A tyrosine on a helix, close to a proline-containing loop and a short strand, was the landmark of this site on A-type ATP synthase subunit F from the TACK group. The binder was an antibody Fv. Every structure and every verdict on binding here came from computation, not experiment.

Target sequence: MLEVEELKIVAIGDEDAVAGFKLAGVSEGKVAKTPEEVEAALKEAARDEEVAVVIITEDVASKAPSLLQELYLRPRPAIVEVPSKSGAVEEREDPIRELLRRAIGVEVSVG

Starting design: VH: EVQLQQSGPELVKPGASVKVSCKASGYTFTDHPMYWVKQNHGESLEWIAYIRIDVSLVFYNQKFQGKATVTLDKSSSTAFMHLNSLTSEDSAVYYCARLGEGLDFWGQGTLVTVSA VL: QAVVTQESALTTSPGETVTLTCRSSTGAIGEGNFANWVQEKPDHLFSGLIGVNTLRFPGVPARFSGSLTGDKAVLTITGAQTEDEAIYFCALLGVQTLVFGGGTKLTVL

This is the structural model for those sequences.
């Protein structure tokens, strides 16, 4: 199994979500709860050319829908919305890690 | 001019696998994400996979998890979609489509027919 | 998941203005998603017409326009031509989602 070691992943969410993602191996977290905070976090992550993936919880994502849609059209970063509340994570052994493995790109051999 | 050229039609038996290719030209391959789309018999369309080519990440519609696998060859500006364990329900036309300010350019489609 | 609804068929004549509509089961189009319009001509020939609700792609004839009206997306063909006979799909593009309508078969007599 080839792992991609150089993908920088930024998580955006409330304090609990960010802490959970960092425990799962996410590189960096940005705590954001208000619309203004969410937009600032997204813009900061999008300006950073090293950031390949932004993981954002659905409740936080709902506060910046237009900016997220705009970022979705860009070649990077990849935007991944995940369920709000750690309950979904707690119910499955590694639901967030499964999503992260997919987002990190098990894109291994090309041609 | 932007062009997405797909591989030719496939006629296969149930349980087999197929590999559909999509070669991009006329633009920088890594500048635009790509979708794979299935056109069902009733002409309905479903997305299969979304590829952010610059970062080599593939996202799958949950319905196609385990059915479809997408890989990339950036040096040849080509994306590949592999469909496994084929059944008659997989018989369809499959498209690649570029994501610009929307789904602006489409491949010509690849007919996959699964027949006993 | 959203259900995207379009007229199943419309008939028009050359020179007429025709409007095709697109509705989402989840509410007004334009917040959290973009409407896209795609044309399918015979033998599975797909081409994009409109993206981001209103943006006509380069090379698309000026008679095609997209708009948001009320809670729906609208494709307007001003002065329809016989070559516009095709199937028109509305697609709603969200973050990691893409939902197609059933398509509208446009006949130009």
């Amino acid at each position: 199994m080839l792992e991609v070691e150089e993908l920088k992943i930024v998580a955006i969410g409330d304090e609990d979500a960010v802490a959970g993602f960092k425990l799962a191996g996410v590189s960096e977290g940005k705590v954001a709860k208000t619309p203004e905070e969410v937009e600032a976090a997204l813009k900061e992550a999008a300006r950073d050319e090293e950031v390949a993936v932004v993981i954002i919880t659905e409740d936080v994502a709902s506060k910046a829908p237009s900016l997220l849609q705009e970022l979705y059209l860009r070649p990077r970063p990849a935007i991944v919305e995940v369920p709000s509340k750690s309950g979904a994570v707690e119910e499955r052994e590694d639901p967030i890690r499964e999503l992260l493995r997919r987002a990190i790109g098990v894109e291994v051999s090309v041609g | 001019e932007v062009q997405l050229q797909q591989s030719g039609p496939e006629l296969v038996k149930p349980g087999a696998s197929v590999k559909v290719s999509c070669k991009a030209s006329g633009y920088t391959f890594t500048d635009h994400p790509m979708y794979w789309v299935k056109q069902n018999h009733g002409e309905s369309l479903e997305w299969i996979a979304y590829i952010r080519i610059d970062v080599s990440l593939v996202f799958y519609n949950q319905k196609f998890q385990g059915k479809a696998t997408v890989t990339l060859d950036k040096s040849s500006s080509t994306a590949f979609m592999h469909l496994n364990s084929l059944t008659s329900e997989d018989s369809a036309v499959y498209y690649c489509a570029r994501l610009g300010e929307g789904l602006d350019f489409w491949g010509q489609g690849t007919l996959v027919t699964v027949s006993a | 998941q959203a259900v995207v609804t379009q007229e199943s068929a419309l008939t028009t004549s050359p020179g007429e203005t025709v409007t095709l509509t697109c509705r989402s089961s989840t509410g007004a189009i334009g917040e959290g998603n973009f409407a896209n319009w795609v044309q399918e001509k015979p033998d599975h020939l797909f081409s994009g017409l409109i993206g981001v609700n209103t943006l006509r792609f380069p090379g698309v004839p000026a008679r095609f326009s997209g708009s948001l009206t009320g809670d729906k997306a609208v494709l307007t063909i001003t002065g329809a031509q016989t070559e516009d006979e095709a199937i028109y799909f509305c697609a709603l593009l969200g973050v990691q989602t893409l939902v197609f309508g059933g398509g509208t078969k446009l006949t130009v007599l």

HC and LC mark the binder's heavy and light chains, each numbered sequentially rather than by an antibody scheme. Residues without either label belong to the target. At the start, the tyrosine, Y72, lay among HC Y35, Y50 and L99 and LC L93, V95 and Q96, while CDR-H2 reached the loop around P75 and R76.

Trial 1 made the replacements HC L57->V + HC G100->S. The CDR-H2 leucine had grazed L7, V53, A78 and A103, and the CDR-H3 glycine had grazed L73. The pair came out level with the running best in the prediction and was dropped. The valine rested on A78, while the serine remained marginal, suggesting some tolerance at these edges.

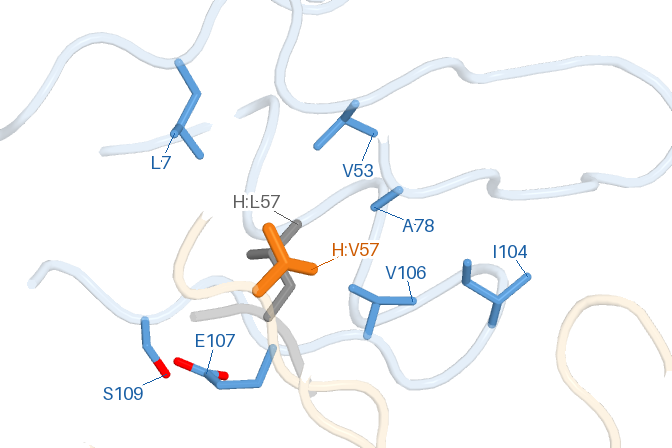
HC L57->V near target L7, V53 and A78, with the old side chain gray, the new one orange and target residues blue. Only one of the repeated predictions is pictured each time, with dashes for its possible hydrogen bonds; only those that persist from model to model count as bonds in the text.

Trial 2 combined HC L99->I + LC V95->W. The CDR-H3 leucine had packed against Y72 and L73, and the CDR-L3 valine against L68, Y72, I79 and E81. With these installed, the design was predicted to be an inferior binder. No reliable pose emerged. Earlier branching in isoleucine or the bulk of tryptophan could have disturbed the fit around Y72.

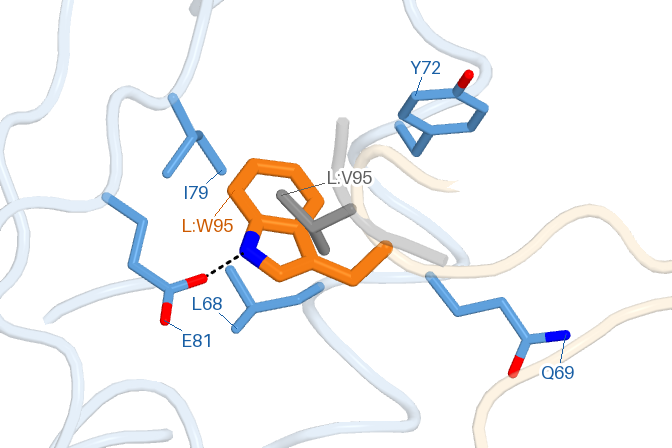
LC V95->W with target L68, Q69, Y72, I79 and E81.

Trial 3 tested HC Y50->W + HC F59->N in CDR-H2. The tyrosine had lain against Y72 and hydrogen-bonded to its backbone, while the phenylalanine covered A78 and V80. The computed effect on binding was severely detrimental, and the pose was uncertain. Crowding by tryptophan and the loss of nonpolar cover on the strand were both plausible causes.

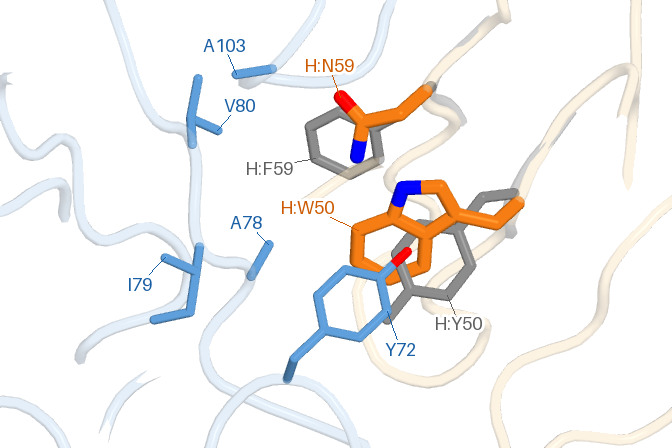
HC Y50->W + HC F59->N laid onto the earlier design's pose, with target Y72, A78 and V80.

Trial 4 introduced HC D31->T + LC F34->I. The CDR-H1 aspartate had brushed P75, and the CDR-L1 phenylalanine had packed on Q69 and L73. The modelled grip loosened. Both new residues kept those partners, and CDR-H2 even gained contacts with E107, V108 and S109, so the contacts did not explain the decline.

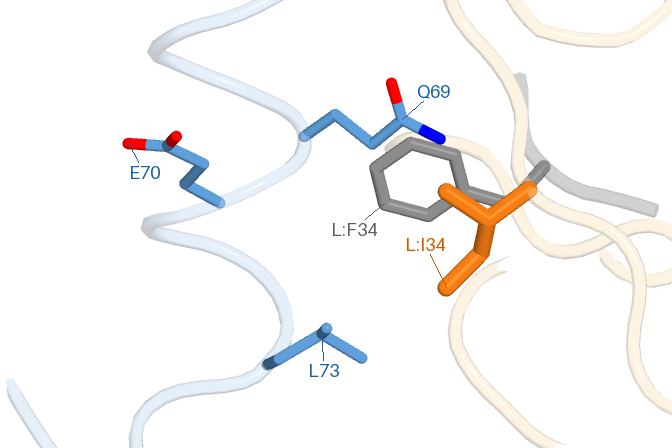
LC F34->I with target Q69, E70 and L73.

Trial 5 paired HC Y50->M + HC V55->D. The tyrosine had engaged Y72, and the CDR-H2 valine had rested against A52 and R76. The variant was predicted to fall far behind the running best, and no dependable pose was found. Burying a carboxylate beside A52 may have been costly despite the nearby arginine, but the methionine could also have contributed.

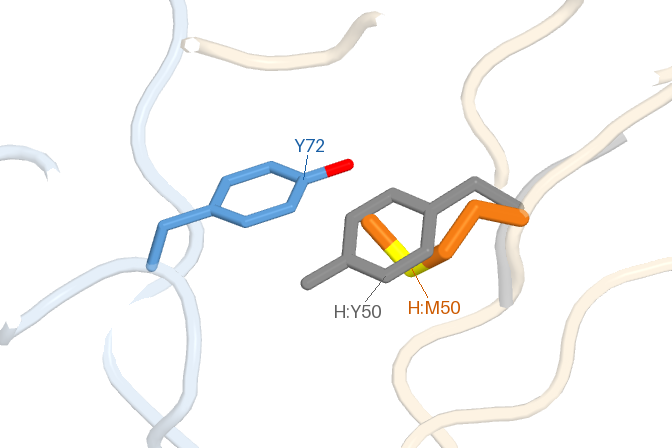
HC Y50->M laid onto the earlier design's pose, with target Y72.

Trial 6 made LC N33->G alone, at a CDR-L1 position that only skimmed Q69. The result was an equivalent binder by prediction and was not kept. Glycine skimmed Q69 too, so the asparagine side chain apparently contributed little.

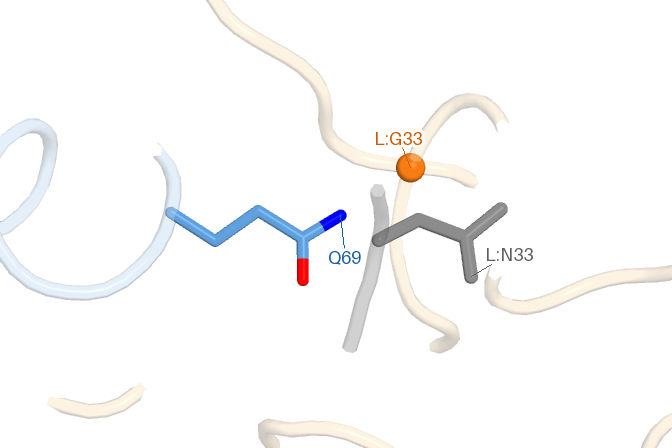
LC N33->G beside target Q69.

Trial 7 brought together HC D31->E + HC L99->I + LC G94->E. The aspartate had brushed P75, the leucine had packed on Y72 and L73, and the CDR-L3 glycine had lightly touched Q69 and Y72. The effect on predicted binding was strongly detrimental, with no trustworthy pose. Isoleucine at HC 99 had now appeared in two setbacks, though never alone, and a new charge near Y72 was another suspect.

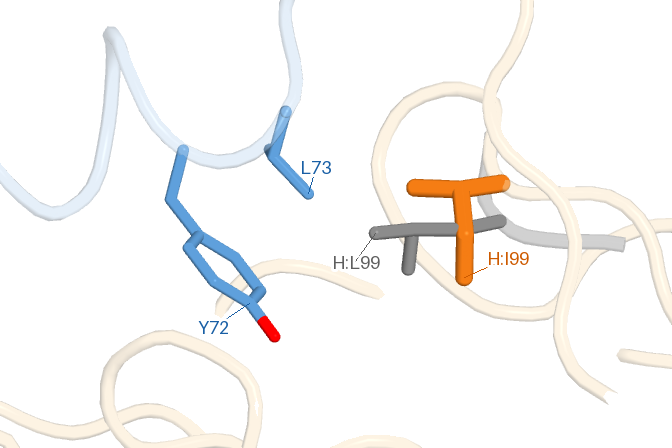
HC L99->I with target Y72 and L73.

Trial 8 altered CDR-L1 by LC G32->R, where glycine had made only glancing contact with P65 and Q69. The predicted grip tightened, and this became the running best. Arginine packed on S62 and formed a salt bridge with E81, while its backbone hydrogen-bonded to Q69. HC Y60 also gained contact with E107. A long, positive side chain probably helped by reaching target surface that glycine could not.

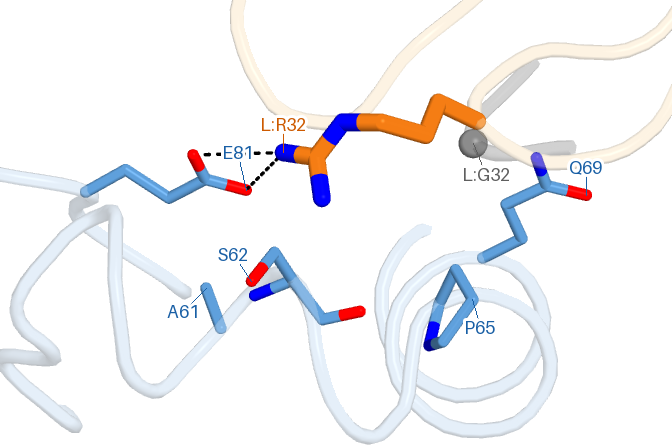
LC G32->R with target S62, P65, Q69 and E81.

Trial 9 tested HC S56->G + LC R32->G + LC N33->Y. The CDR-H2 serine had no stable partner, the arginine engaged S62, Q69 and E81, and the asparagine's backbone now bonded to Q69. The variant was computed to be level with the running best, which stayed in place. The salt bridge vanished, the tyrosine kept the bond to Q69, and HC G56 formed a backbone-to-backbone hydrogen bond with S109. The accompanying replacements may have offset the arginine's loss.

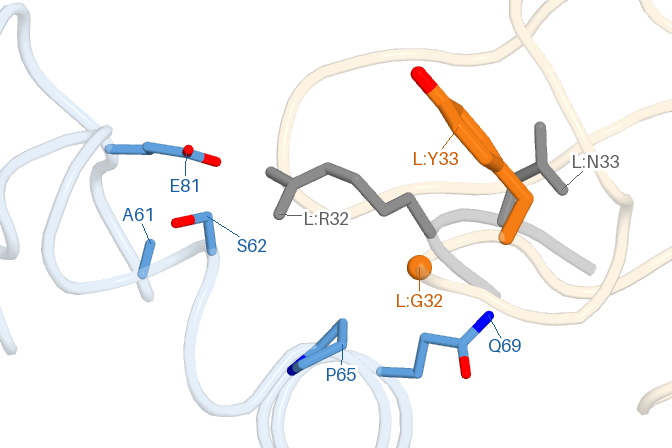
LC R32->G + LC N33->Y with target S62, P65, Q69 and E81.

Trial 10 installed HC D54->Y + HC E101->K. The CDR-H2 aspartate had packed on P75 and formed a salt bridge with R76, while the CDR-H3 glutamate had grazed L73. This gave a superior predicted binder and was carried forward. Tyrosine lay against P75 and R76, and lysine found no lasting partner. Several contacts disappeared, including the hydrogen bond from HC Y50 to Y72. Either ring packing or a more positive charge facing this acidic target might have helped.

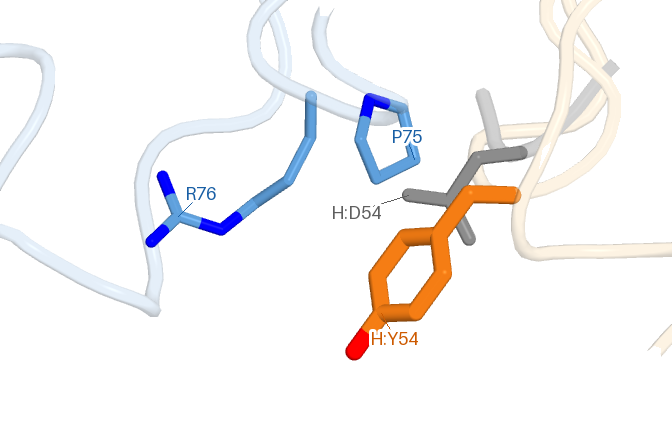
HC D54->Y with target P75 and R76.

Trial 11 made HC Y50->V + HC I53->P in CDR-H2. The tyrosine still packed on Y72, whereas the isoleucine had no consistent target contact. The modelled effect on binding was favorable, and both were retained. Valine hardly reached Y72, proline found no partner, and HC F59 lost a contact with I104, so contacts offered no explanation. Proline may have steadied the loop, or valine relieved crowding. Evidently HC 50 did not have to be aromatic.

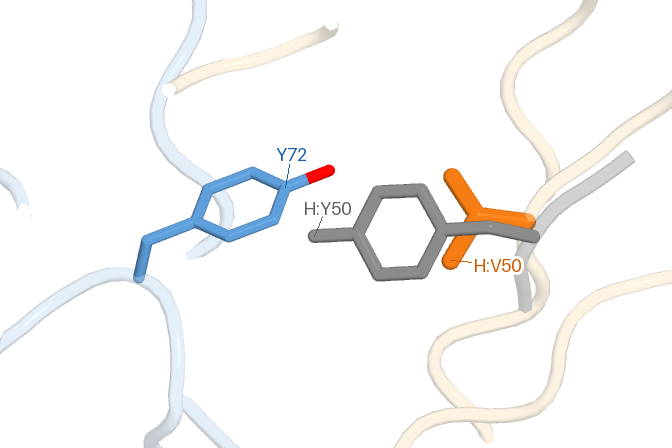
HC Y50->V beside target Y72.

Trial 12 changed all the light-chain CDRs with LC N33->L + LC V52->L + LC G94->I. The old residues had only brushed the helix: asparagine at Q69, valine at L73, and glycine at Q69 and Y72. The computed grip tightened, making this the running best. Of the new residues, only LC L52 held steady contacts, packing on Q69 and L73. Elsewhere, HC L57 settled on L7, while LC F34 left L73 and LC R32 lost its bond to Q69. The longer reach of LC L52 was a plausible benefit, though it was never isolated.

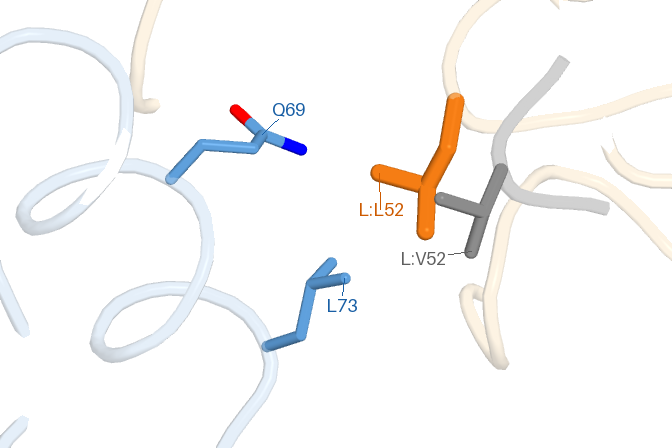
LC V52->L with target Q69 and L73.

Trial 13 reversed an earlier replacement with HC Y54->D, removing the ring that lay on P75 and R76. It came out level with the running best in the prediction, and tyrosine stayed. Aspartate packed on both residues and restored the salt bridge with R76. Either chemistry apparently suited this position, which cautioned against crediting tyrosine alone for the gain in trial 10.

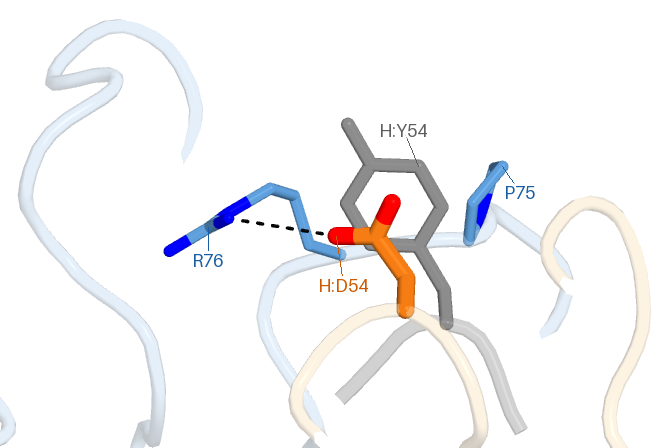
HC Y54->D with target P75 and R76.

Trial 14 tested HC L99->R, replacing the leucine packed against Y72 and L73. With it installed, the design was predicted to be a far inferior binder. Arginine hydrogen-bonded to the Y72 backbone, but the pose shifted. HC Y35 lost its bond to Y72, and HC R52 lost its bonds to the Y72 and P77 backbones. A long, charged side chain probably could not fit the nonpolar space that leucine had filled.

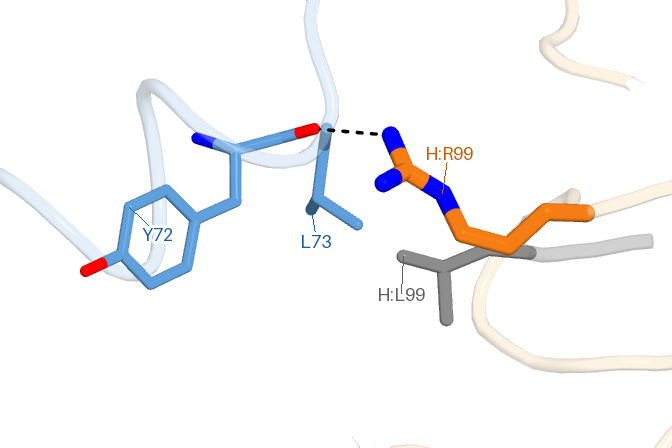
HC L99->R with target Y72 and L73.

Trial 15 introduced HC S56->D, where serine had no persistent target contact. The computed effect on binding was neutral, and serine was kept. Aspartate likewise found no partner, and HC L57 slipped off L7. The side chain at HC 56 seemed to lie outside the working interface.

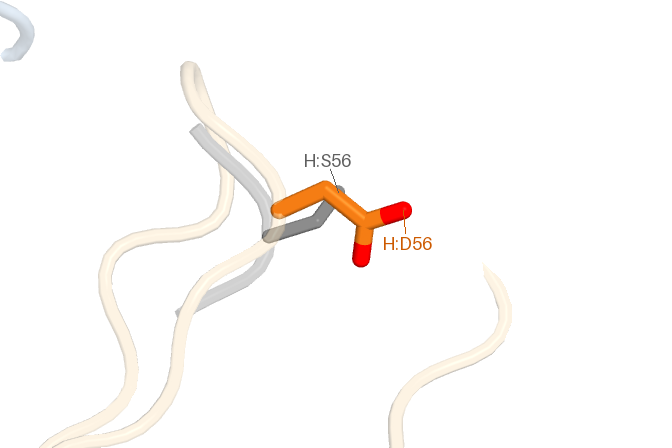
HC S56->D, with no target residue close enough to be drawn.

Trial 16 altered CDR-H2 by HC R52->S. The arginine had hydrogen-bonded to the backbones of Y72, R74 and P77 and packed on A78. The predicted grip loosened sharply. Serine scarcely reached A78, HC Y54 lost contact with P75, and new packing elsewhere did not compensate. Serine was presumably too short to replace a guanidinium group donating hydrogen bonds to the carbonyls at the helix end and loop.

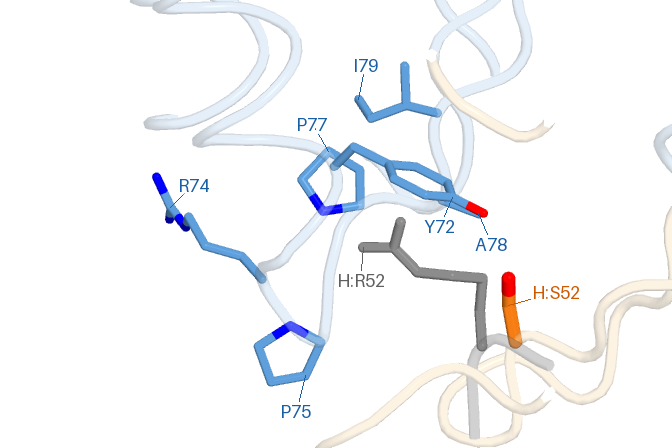
HC R52->S with target Y72, R74, P77 and A78.

The best design overall came from trial 12, with a confidently modelled interface and predicted binding far better than the start. It carried HC Y50->V + HC I53->P + HC D54->Y + HC E101->K and LC G32->R + LC N33->L + LC V52->L + LC G94->I.

Final design: VH: EVQLQQSGPELVKPGASVKVSCKASGYTFTDHPMYWVKQNHGESLEWIAVIRPYVSLVFYNQKFQGKATVTLDKSSSTAFMHLNSLTSEDSAVYYCARLGKGLDFWGQGTLVTVSA VL: QAVVTQESALTTSPGETVTLTCRSSTGAIGERLFANWVQEKPDHLFSGLIGLNTLRFPGVPARFSGSLTGDKAVLTITGAQTEDEAIYFCALLIVQTLVFGGGTKLTVL

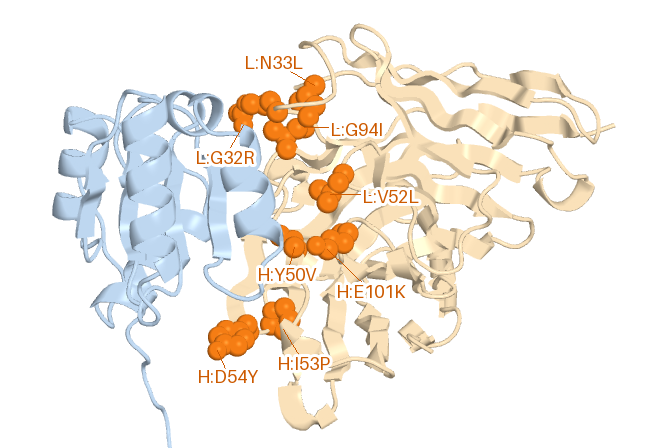
The final complex, with the target pale blue, the binder pale orange and side chains differing from the start as orange spheres.

The predictions favored a binder that enclosed Y72 and bonded to the backbone just beyond it. The clearest preferences were arginine at HC 52 for that backbone and leucine at HC 99 for Y72 and L73. Around them, the best model kept a hydrogen bond from HC Y35 to Y72, nonpolar packing from LC L93 and V95, and LC Q96 bonded to the E81 backbone. HC V55 covered A52, and HC F59 covered A78 and V80.

At the edges, the predictions favored arginine at LC 32 reaching E81, although it could be lost alongside other replacements without cost. Leucine at LC 52, against Q69 and L73, belonged to a favorable combination. HC 54 accepted either a ring or an acid beside R76, and HC 50 could be small.

The predictions argued most directly against shortening HC R52 to serine or putting arginine at HC 99. Less certainly, because these came only in combinations, they disfavored isoleucine at HC 99 or LC 34, tryptophan at LC 95 or HC 50, glutamate at LC 94, and polar replacements for the nonpolar side chains at HC 55 and HC 59.